# Side-chain preferences of a minibinder for a polymerase little finger domain

A lone tyrosine lies among the aliphatic and charged side chains of a largely helical site on the target, a bacterial DNA polymerase Y-family little finger domain-containing protein. Its partner here is a 79-residue minibinder.

Target sequence: MKQEKNTVQFSEIRSKGCNDIEMLERFLHGIVETATSKLRQRKLKTTEISIRLVHAKSENRLPLEFTFSIKPTSSSVIIYTEVINRFKECYTGGGIQGFTIQFDKNTLASA

Starting binder: NLSEEDARKIVERQKKGKFKDLKDLPILAGFIVSTAKKRGISIDLFSEDFKRLFELAAKELYGDRAKEAVELIDKELNQ

This is the structural model for those sequences.
């Protein structure tokens, strides 16, 4: 996921894959919390979110990625709710080792 | 669109203990929205239906701290 300037990106990849949906919810929540904190530190709101799933190497699966637009926000609740809903729609099982989240088309919060 | 029976079914899928930490509020909010969507019910995070569902779930999960949870989610949604 490569984007031009003002991109905010955060990734966390663990040593072992996880296929427990409840643990994946918590894993993804932590990623979103960290990433949205970066938005707020830079006084940014995002309007475009990309998520890339990193499968365990034993799964031999291509990375799965989804991108969507959102009303300008830096709220972890709003962003997590949209992200987890879409993750659950596209996740078909298999071990997930990590996620990459990227925020694009960001605007200044006080502009 | 949201019946009381649908609301209780959405809330019943909560497991006690998994959301007792108020840091888990985004997870609870996401679970409510996704569960409703699987039932063909689209819920806006700012709607009265979401607020009602969240209050019911918070009462089940946080007991005496339910009002605190509702206030925290409202603050988070208005950032």
């Amino acid at each position: 996921m490569k984007q031009e300037k003002n991109t905010v990106q955060f990734s966390e990849i663990r040593s072992k894959g996880c296929n427990d949906i409840e643990m994946l919810e918590r894993f993804l929540h932590g990623i979103v919390e960290t990433a949205t904190s970066k938005l707020r530190q830079r006084k940014l709101k995002t309007t475009e979110i990309s998520i890339r799933l990193v499968h365990a190497k034993s799964e031999n699966r291509l990375p799965l990625e989804f991108t969507f637009s959102i009303k300008p926000t830096s709220s972890s609740v709003i962003i997590y709710t949209e992200v987890i809903n879409r993750f659950k729609e596209c996740y078909t099982g298999g071990g997930i080792q990590g996620f990459t989240i990227q925020f694009d088309k960001n605007t200044l919060a006080s502009a | 669109n949201l019946s009381e029976e649908d609301a209780r079914k959405i809330v019943e899928r909560q497991k006690k203990g998994k959301f007792k930490d108020l840091k888990d509020l985004p997870i609870l909010a996401g679970f409510i929205v996704s569960t409703a969507k699987k039932r063909g019910i689209s819920i806006d995070l700012f709607s009265e239906d979401f607020k009602r569902l969240f209050e019911l779930a918070a009462k089940e999960l946080y007991g005496d701290r339910a009002k605190e949870a509702v206030e925290l989610i409202d603050k988070e949604l208005n950032q």

Each round mutates the template, the best design so far, and is compared with it. All structures and binding outcomes described here come from computation, not measurement.

## Round 1: K37->E

Reversing a charge in binder helix 2 with K37->E decreases predicted affinity. The lysine forms a salt bridge with target E89, whereas the variant has no reliable modelled position. Repulsion between the two glutamates is a plausible cause.

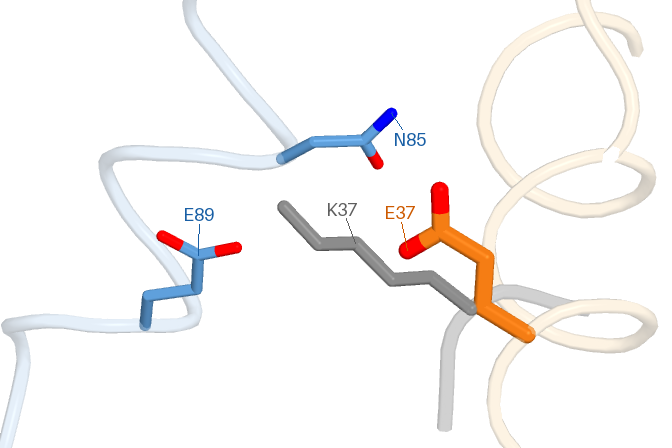
Binder K37->E beside target N85 and E89, with the old side chain gray, the new one orange and target residues blue. Each close-up shows one of several predicted models, with close polar atoms joined by dashes; the description keeps to bonds found in a majority of the models.

## Round 2: K18->H, I27->N, Q79->W

With K18->H, I27->N and Q79->W, the design is predicted to bind far worse and cannot be placed confidently. In the template, binder I27 rests against target R26, H29 and Y80, while binder loop residues K18 and Q79 make little or no contact. A polar asparagine may spoil that packing, although the mutations are not separated.

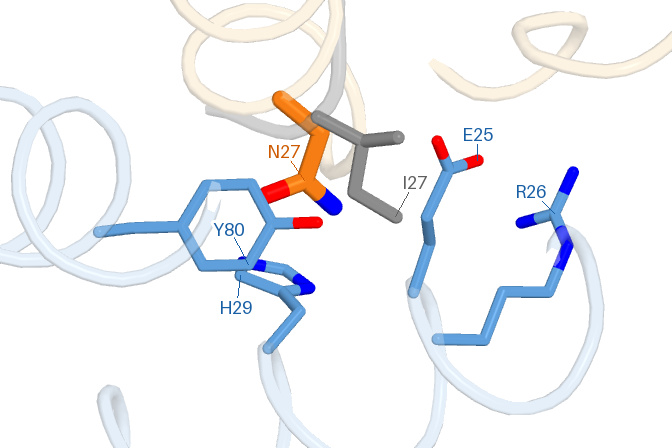
Binder I27->N, overlaid on the template's pose, with target E25, R26, H29 and Y80.

## Round 3: L45->M

Predicted affinity decreases with L45->M. This binder loop leucine lies against target I78 and T81, and the variant's binding mode is uncertain. Methionine is also hydrophobic, so its flexible, unbranched shape may be the difficulty.

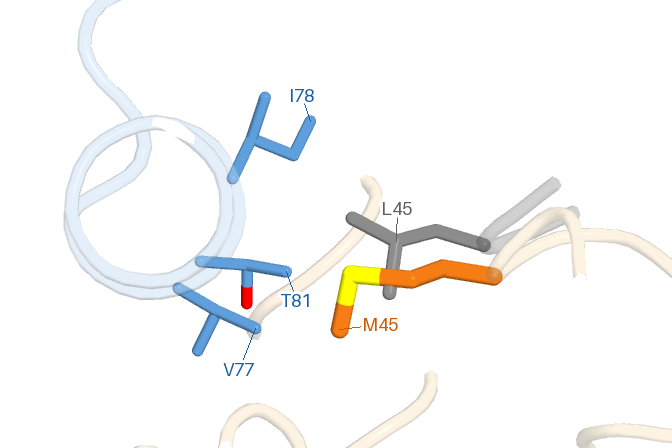
Binder L45->M with target V77, I78 and T81.

## Round 4: A29->R, E76->Q, L77->A

Together, A29->R, E76->Q and L77->A sharply decrease predicted affinity, leaving no dependable pose. Binder A29 grazes target V77 and T81. In helix 4, binder E76 meets target S75 and V77, and binder L77 covers target I78. Arginine may crowd the interface while alanine removes hydrophobic cover, but neither effect is isolated.

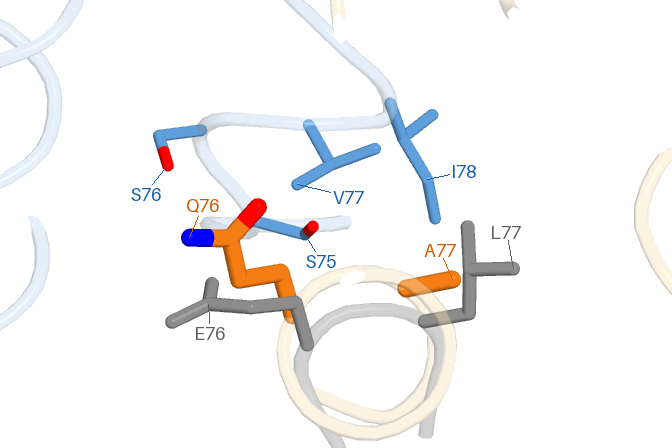
Binder E76->Q and L77->A, overlaid on the template's pose, with target S75, S76, V77 and I78.

## Round 5: F19->L, I73->L, N78->K

The variant carrying F19->L, I73->L and N78->K is predicted to bind far better and becomes the template. Binder loop residue L19 packs against target R26, where phenylalanine has no consistent contact. In helix 4, binder L73 eases away from target V77, and binder K78 just reaches target K45.

Elsewhere, binder R13 gains a salt bridge with target E25, the binder G17 backbone hydrogen-bonds to target R26, and binder L45 reaches target V77. These gains suggest a broader adjustment of the fit that cannot be assigned to one mutation.

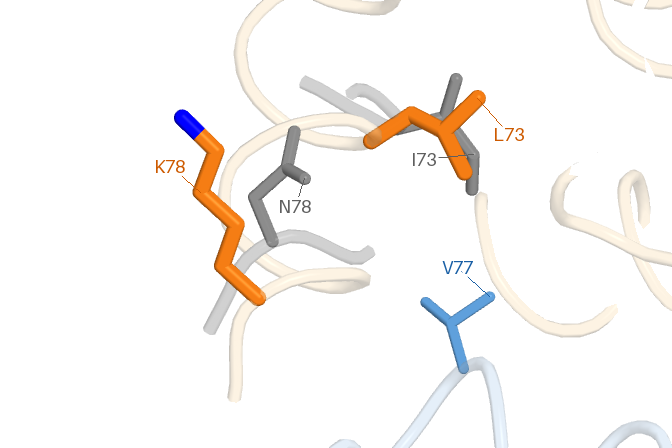
Binder I73->L and N78->K with target V77.

## Round 6: R13->L

In binder helix 1, R13->L greatly decreases predicted affinity. Arginine pairs with target E25, despite lying near the positive target K88, while leucine makes no lasting contact. Binder E76 also loses a hydrogen bond to target S75. These losses apparently outweigh new polar contacts from binder D24 and Q79.

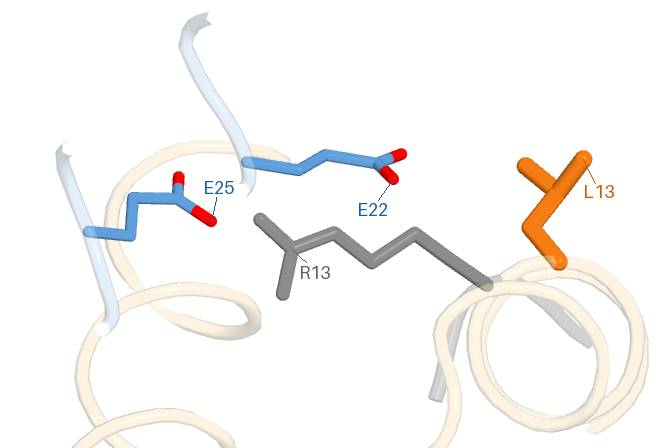
Binder R13->L with target E22 and E25.

## Round 7: L25->V

The L25->V variant is predicted to bind much worse. From helix 2, leucine packs against target V77, which the shorter valine scarcely reaches. Binder R13, L45 and E76 also lose contacts, although D24 and Q79 gain some. The leucine's reach may therefore help seat the surrounding interface.

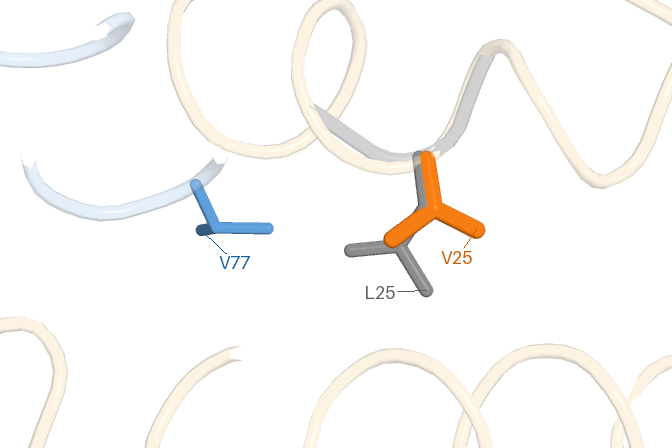
Binder L25->V with target V77.

## Round 8: R13->K, A29->R, L73->Y

Predicted affinity decreases steeply with R13->K, A29->R and L73->Y, and no trustworthy complex emerges. Lysine keeps the charge with which binder R13 engages target E25, but changes its geometry. Binder A29 and L73 only brush target V77, and larger replacements could crowd it. The individual contributions remain unresolved.

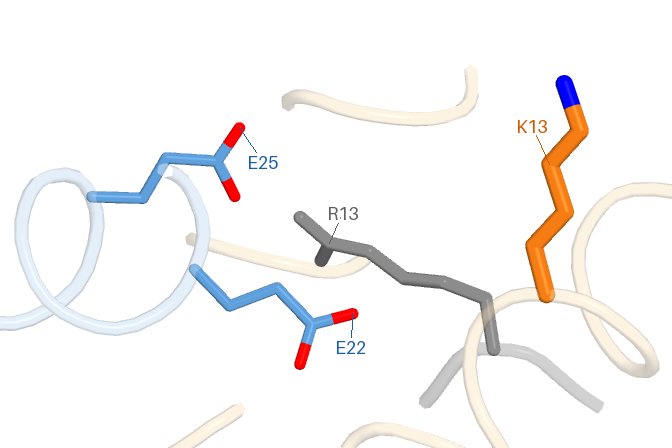
Binder R13->K with target E22 and E25.

## Round 9: K37->R

K37->R leaves predicted affinity essentially unchanged, so the template keeps lysine. Arginine gives up the salt bridge with target E89 and only skims target E82 and N85, while binder E76 loses hydrogen bonds. The bridge thus seems dispensable, which supports repulsion as the explanation for round 1.

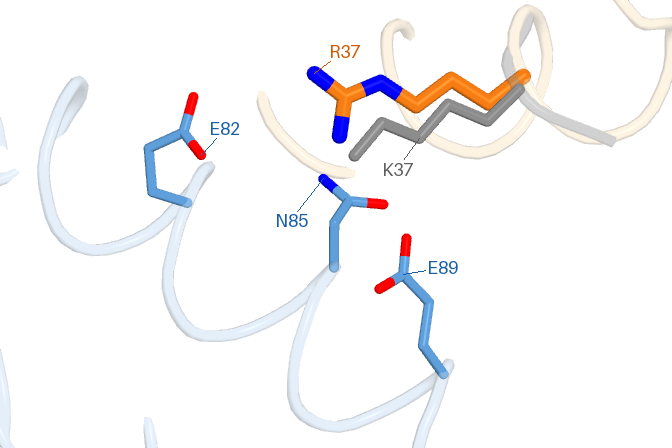
Binder K37->R with target E82, N85 and E89.

## Round 10: L25->E, E76->L, Q79->I

Combining L25->E, E76->L and Q79->I gives a design predicted to bind far worse. Binder E25 loses the leucine's contact with target V77. Binder L76 retains its packing and backbone hydrogen bond, but its nonpolar side chain cannot bond to target S75 or S76. Binder I79 preserves the contacts with target S74 and S75, making the first two mutations the likelier causes.

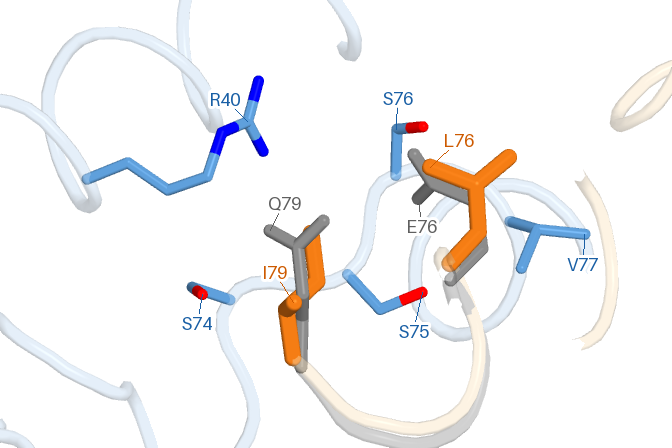
Binder Q79->I and E76->L with target R40, S74, S75, S76 and V77.

## Round 11: P26->A

A large decrease in predicted affinity follows P26->A in helix 2. The proline ring fits against target H29, V77 and Y80, whereas alanine keeps only the latter two. Binder E76 also loses hydrogen bonds to target S75 and S76. Alanine is probably too small to fill this space.

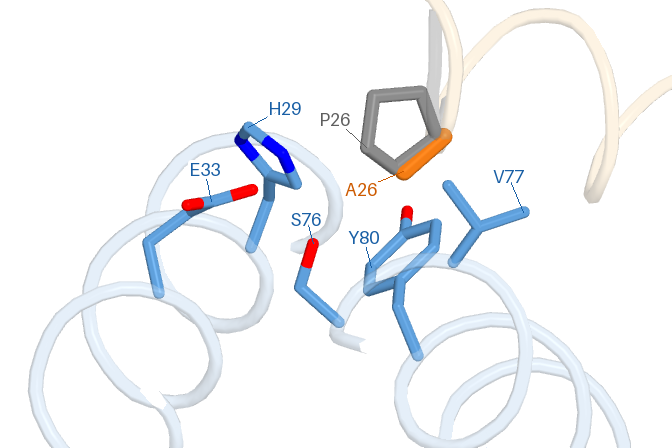
Binder P26->A with target H29, E33, S76, V77 and Y80.

## Round 12: P26->R, F31->R, S34->D

Predicted affinity increases with P26->R, F31->R and S34->D, and all three helix 2 mutations enter the template. Binder R26 loses proline's contact with target Y80 but hydrogen-bonds to target H29 and pairs with target E33. Binder R31 forms a salt bridge with target E25, where phenylalanine only grazes target K88, and binder R13 relinquishes that glutamate. Binder D34, like serine, lightly touches target N85 and K88. The new charge pairs may help, but this round cannot apportion the gain.

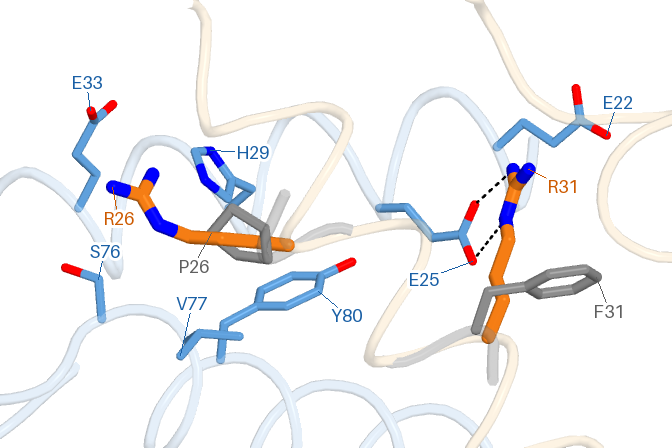
Binder P26->R and F31->R with target E22, E25, H29, E33, S76, V77 and Y80.

## Round 13: R26->P

The binder reversion R26->P increases predicted affinity and is carried forward. Proline surrenders arginine's polar contacts but recovers target Y80. Binder I27 regains target H29, and binder R31 now also packs against target E25. A compact ring seems to suit this spot better than a flexible cation, implying that the previous gain comes from F31->R, S34->D or both.

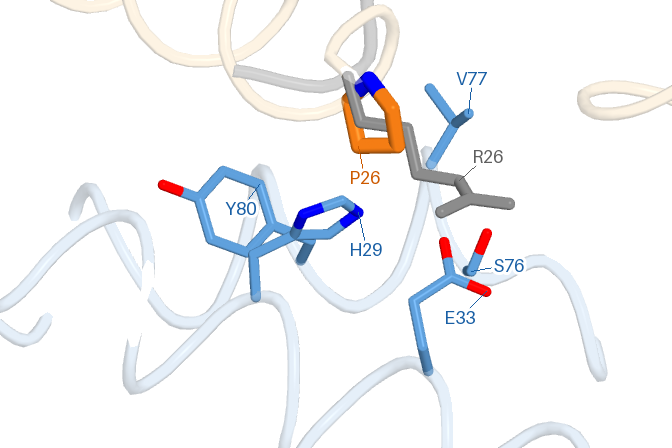
Binder R26->P with target H29, E33, S76, V77 and Y80.

## Round 14: Q79->G

With Q79->G at its C-terminus, the design is predicted to bind worse. Glutamine hydrogen-bonds to target R40, lies against target S75 and bonds through its backbone to target S74. Glycine keeps only glancing contacts, perhaps because it both removes the side chain and loosens the backbone.

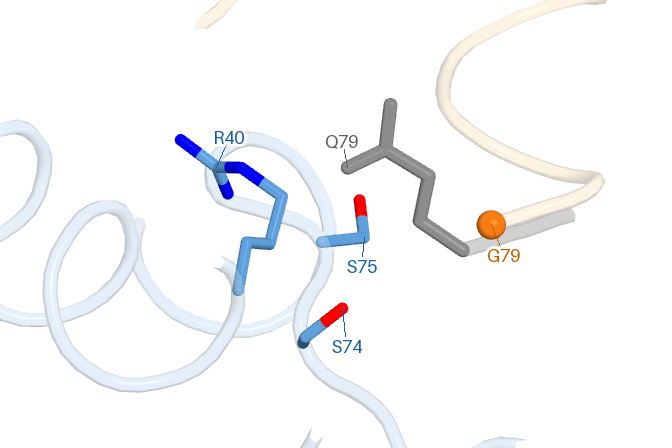
Binder Q79->G with target R40, S74 and S75.

## Round 15: P26->H

P26->H decreases predicted affinity. Histidine hydrogen-bonds to target H29, E33 and S76 but lacks proline's packing against target Y80, and binder Q79 loses a backbone bond to target S74. As with arginine, added polar contacts appear not to repay the altered fit.

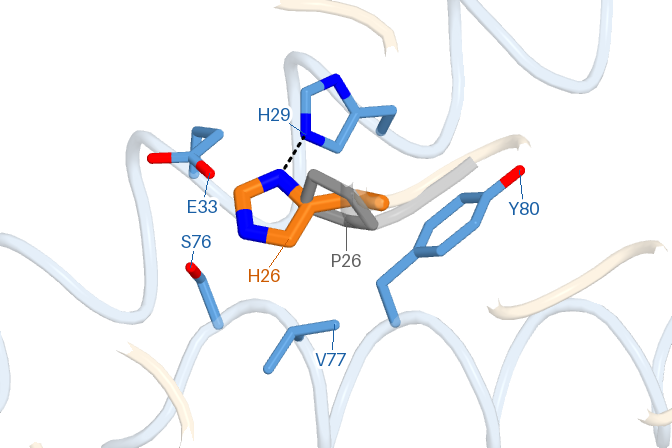
Binder P26->H with target H29, E33, S76, V77 and Y80.

## Round 16: A29->Q, F46->V, Q79->S

The combination of A29->Q, F46->V and Q79->S is predicted to bind much worse, and its placement is unresolved. Glutamine adds bulk where binder A29 approaches target V77 and T81. Valine shrinks the loop side chain covering target I78, and serine may be too short to replace binder Q79 at target R40. Any of these could contribute.

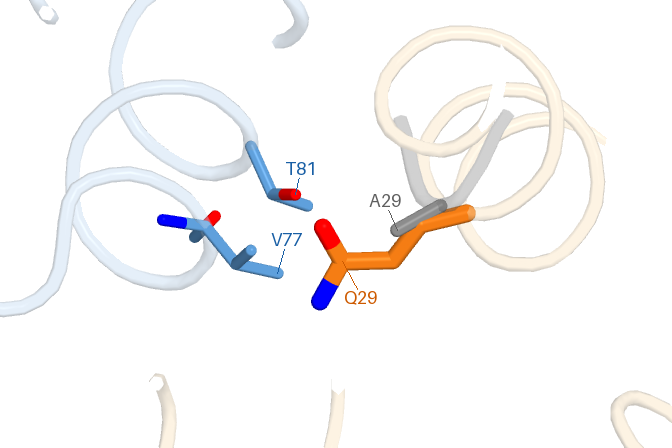
Binder A29->Q, overlaid on the template's pose, with target V77 and T81.

## Round 17: R31->V

R31->V strongly decreases predicted affinity. Arginine packs and pairs with target E25, while valine finds no stable partner. Binder D24 also loses its salt bridge with target R26, and binder F46 leaves target I78. This single mutation suggests that a long, positive side chain here helps anchor the interface.

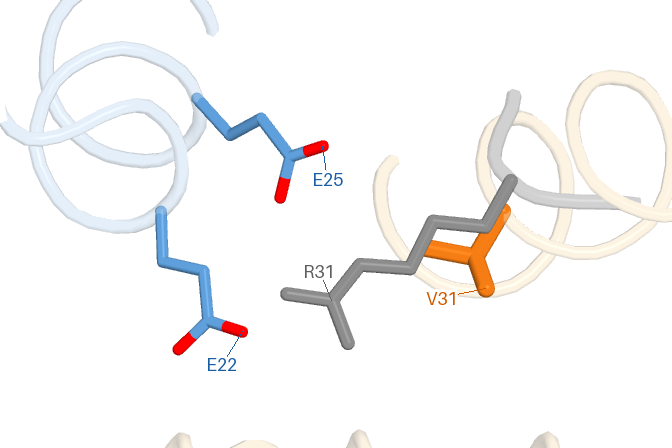
Binder R31->V with target E22 and E25.

## The resulting design

The best design in the series is that of round 13. It carries F19->L, F31->R, S34->D, I73->L and N78->K, has a confidently modelled interface and is predicted to bind far better than the start.

Final binder: NLSEEDARKIVERQKKGKLKDLKDLPILAGRIVDTAKKRGISIDLFSEDFKRLFELAAKELYGDRAKEAVELLDKELKQ

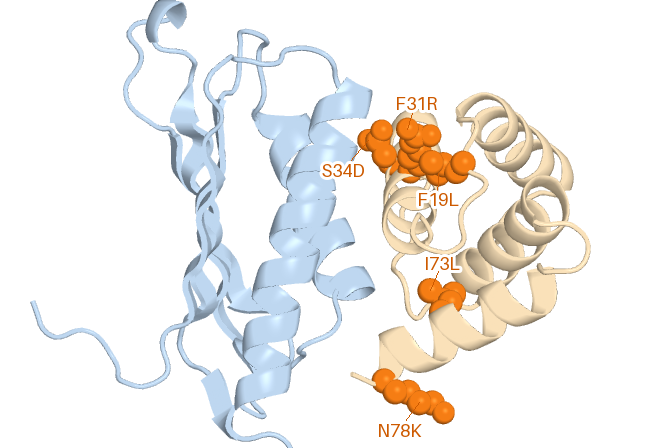
The whole final complex, with the target pale blue, the binder pale orange and side chains that differ from the start as orange spheres.

## What the predictions favor

The predictions favor a closely fitted hydrophobic center. At binder position 26, proline outperforms alanine, arginine and histidine, and alone spans target H29, V77 and Y80, with binder I27 packing alongside. Leucine is preferred to valine at binder position 25 and to methionine at 45. Binder F46 and L77 cover target I78, and binder V33 covers target T81, though none is tested individually.

Around this center, the predictions favor complementary charges, most clearly binder R31 against target E25. In the final model, binder D24, D34 and K37 pair with target R26, K88 and E89, respectively, and position 37 also accepts arginine. Arginine is preferred to leucine at binder position 13, at least before R31 is present. Binder E76 and Q79 supply polar side chains for target S76 and R40 and backbone bonds to the target loop at S74 and S75.

The changes to avoid are an acid facing target E89, shortened packing residues, a terminal glycine, and hydrogen bonds gained at the expense of packing against target Y80. Bulk at binder position 29 is also suspect, although it appears only alongside other mutations.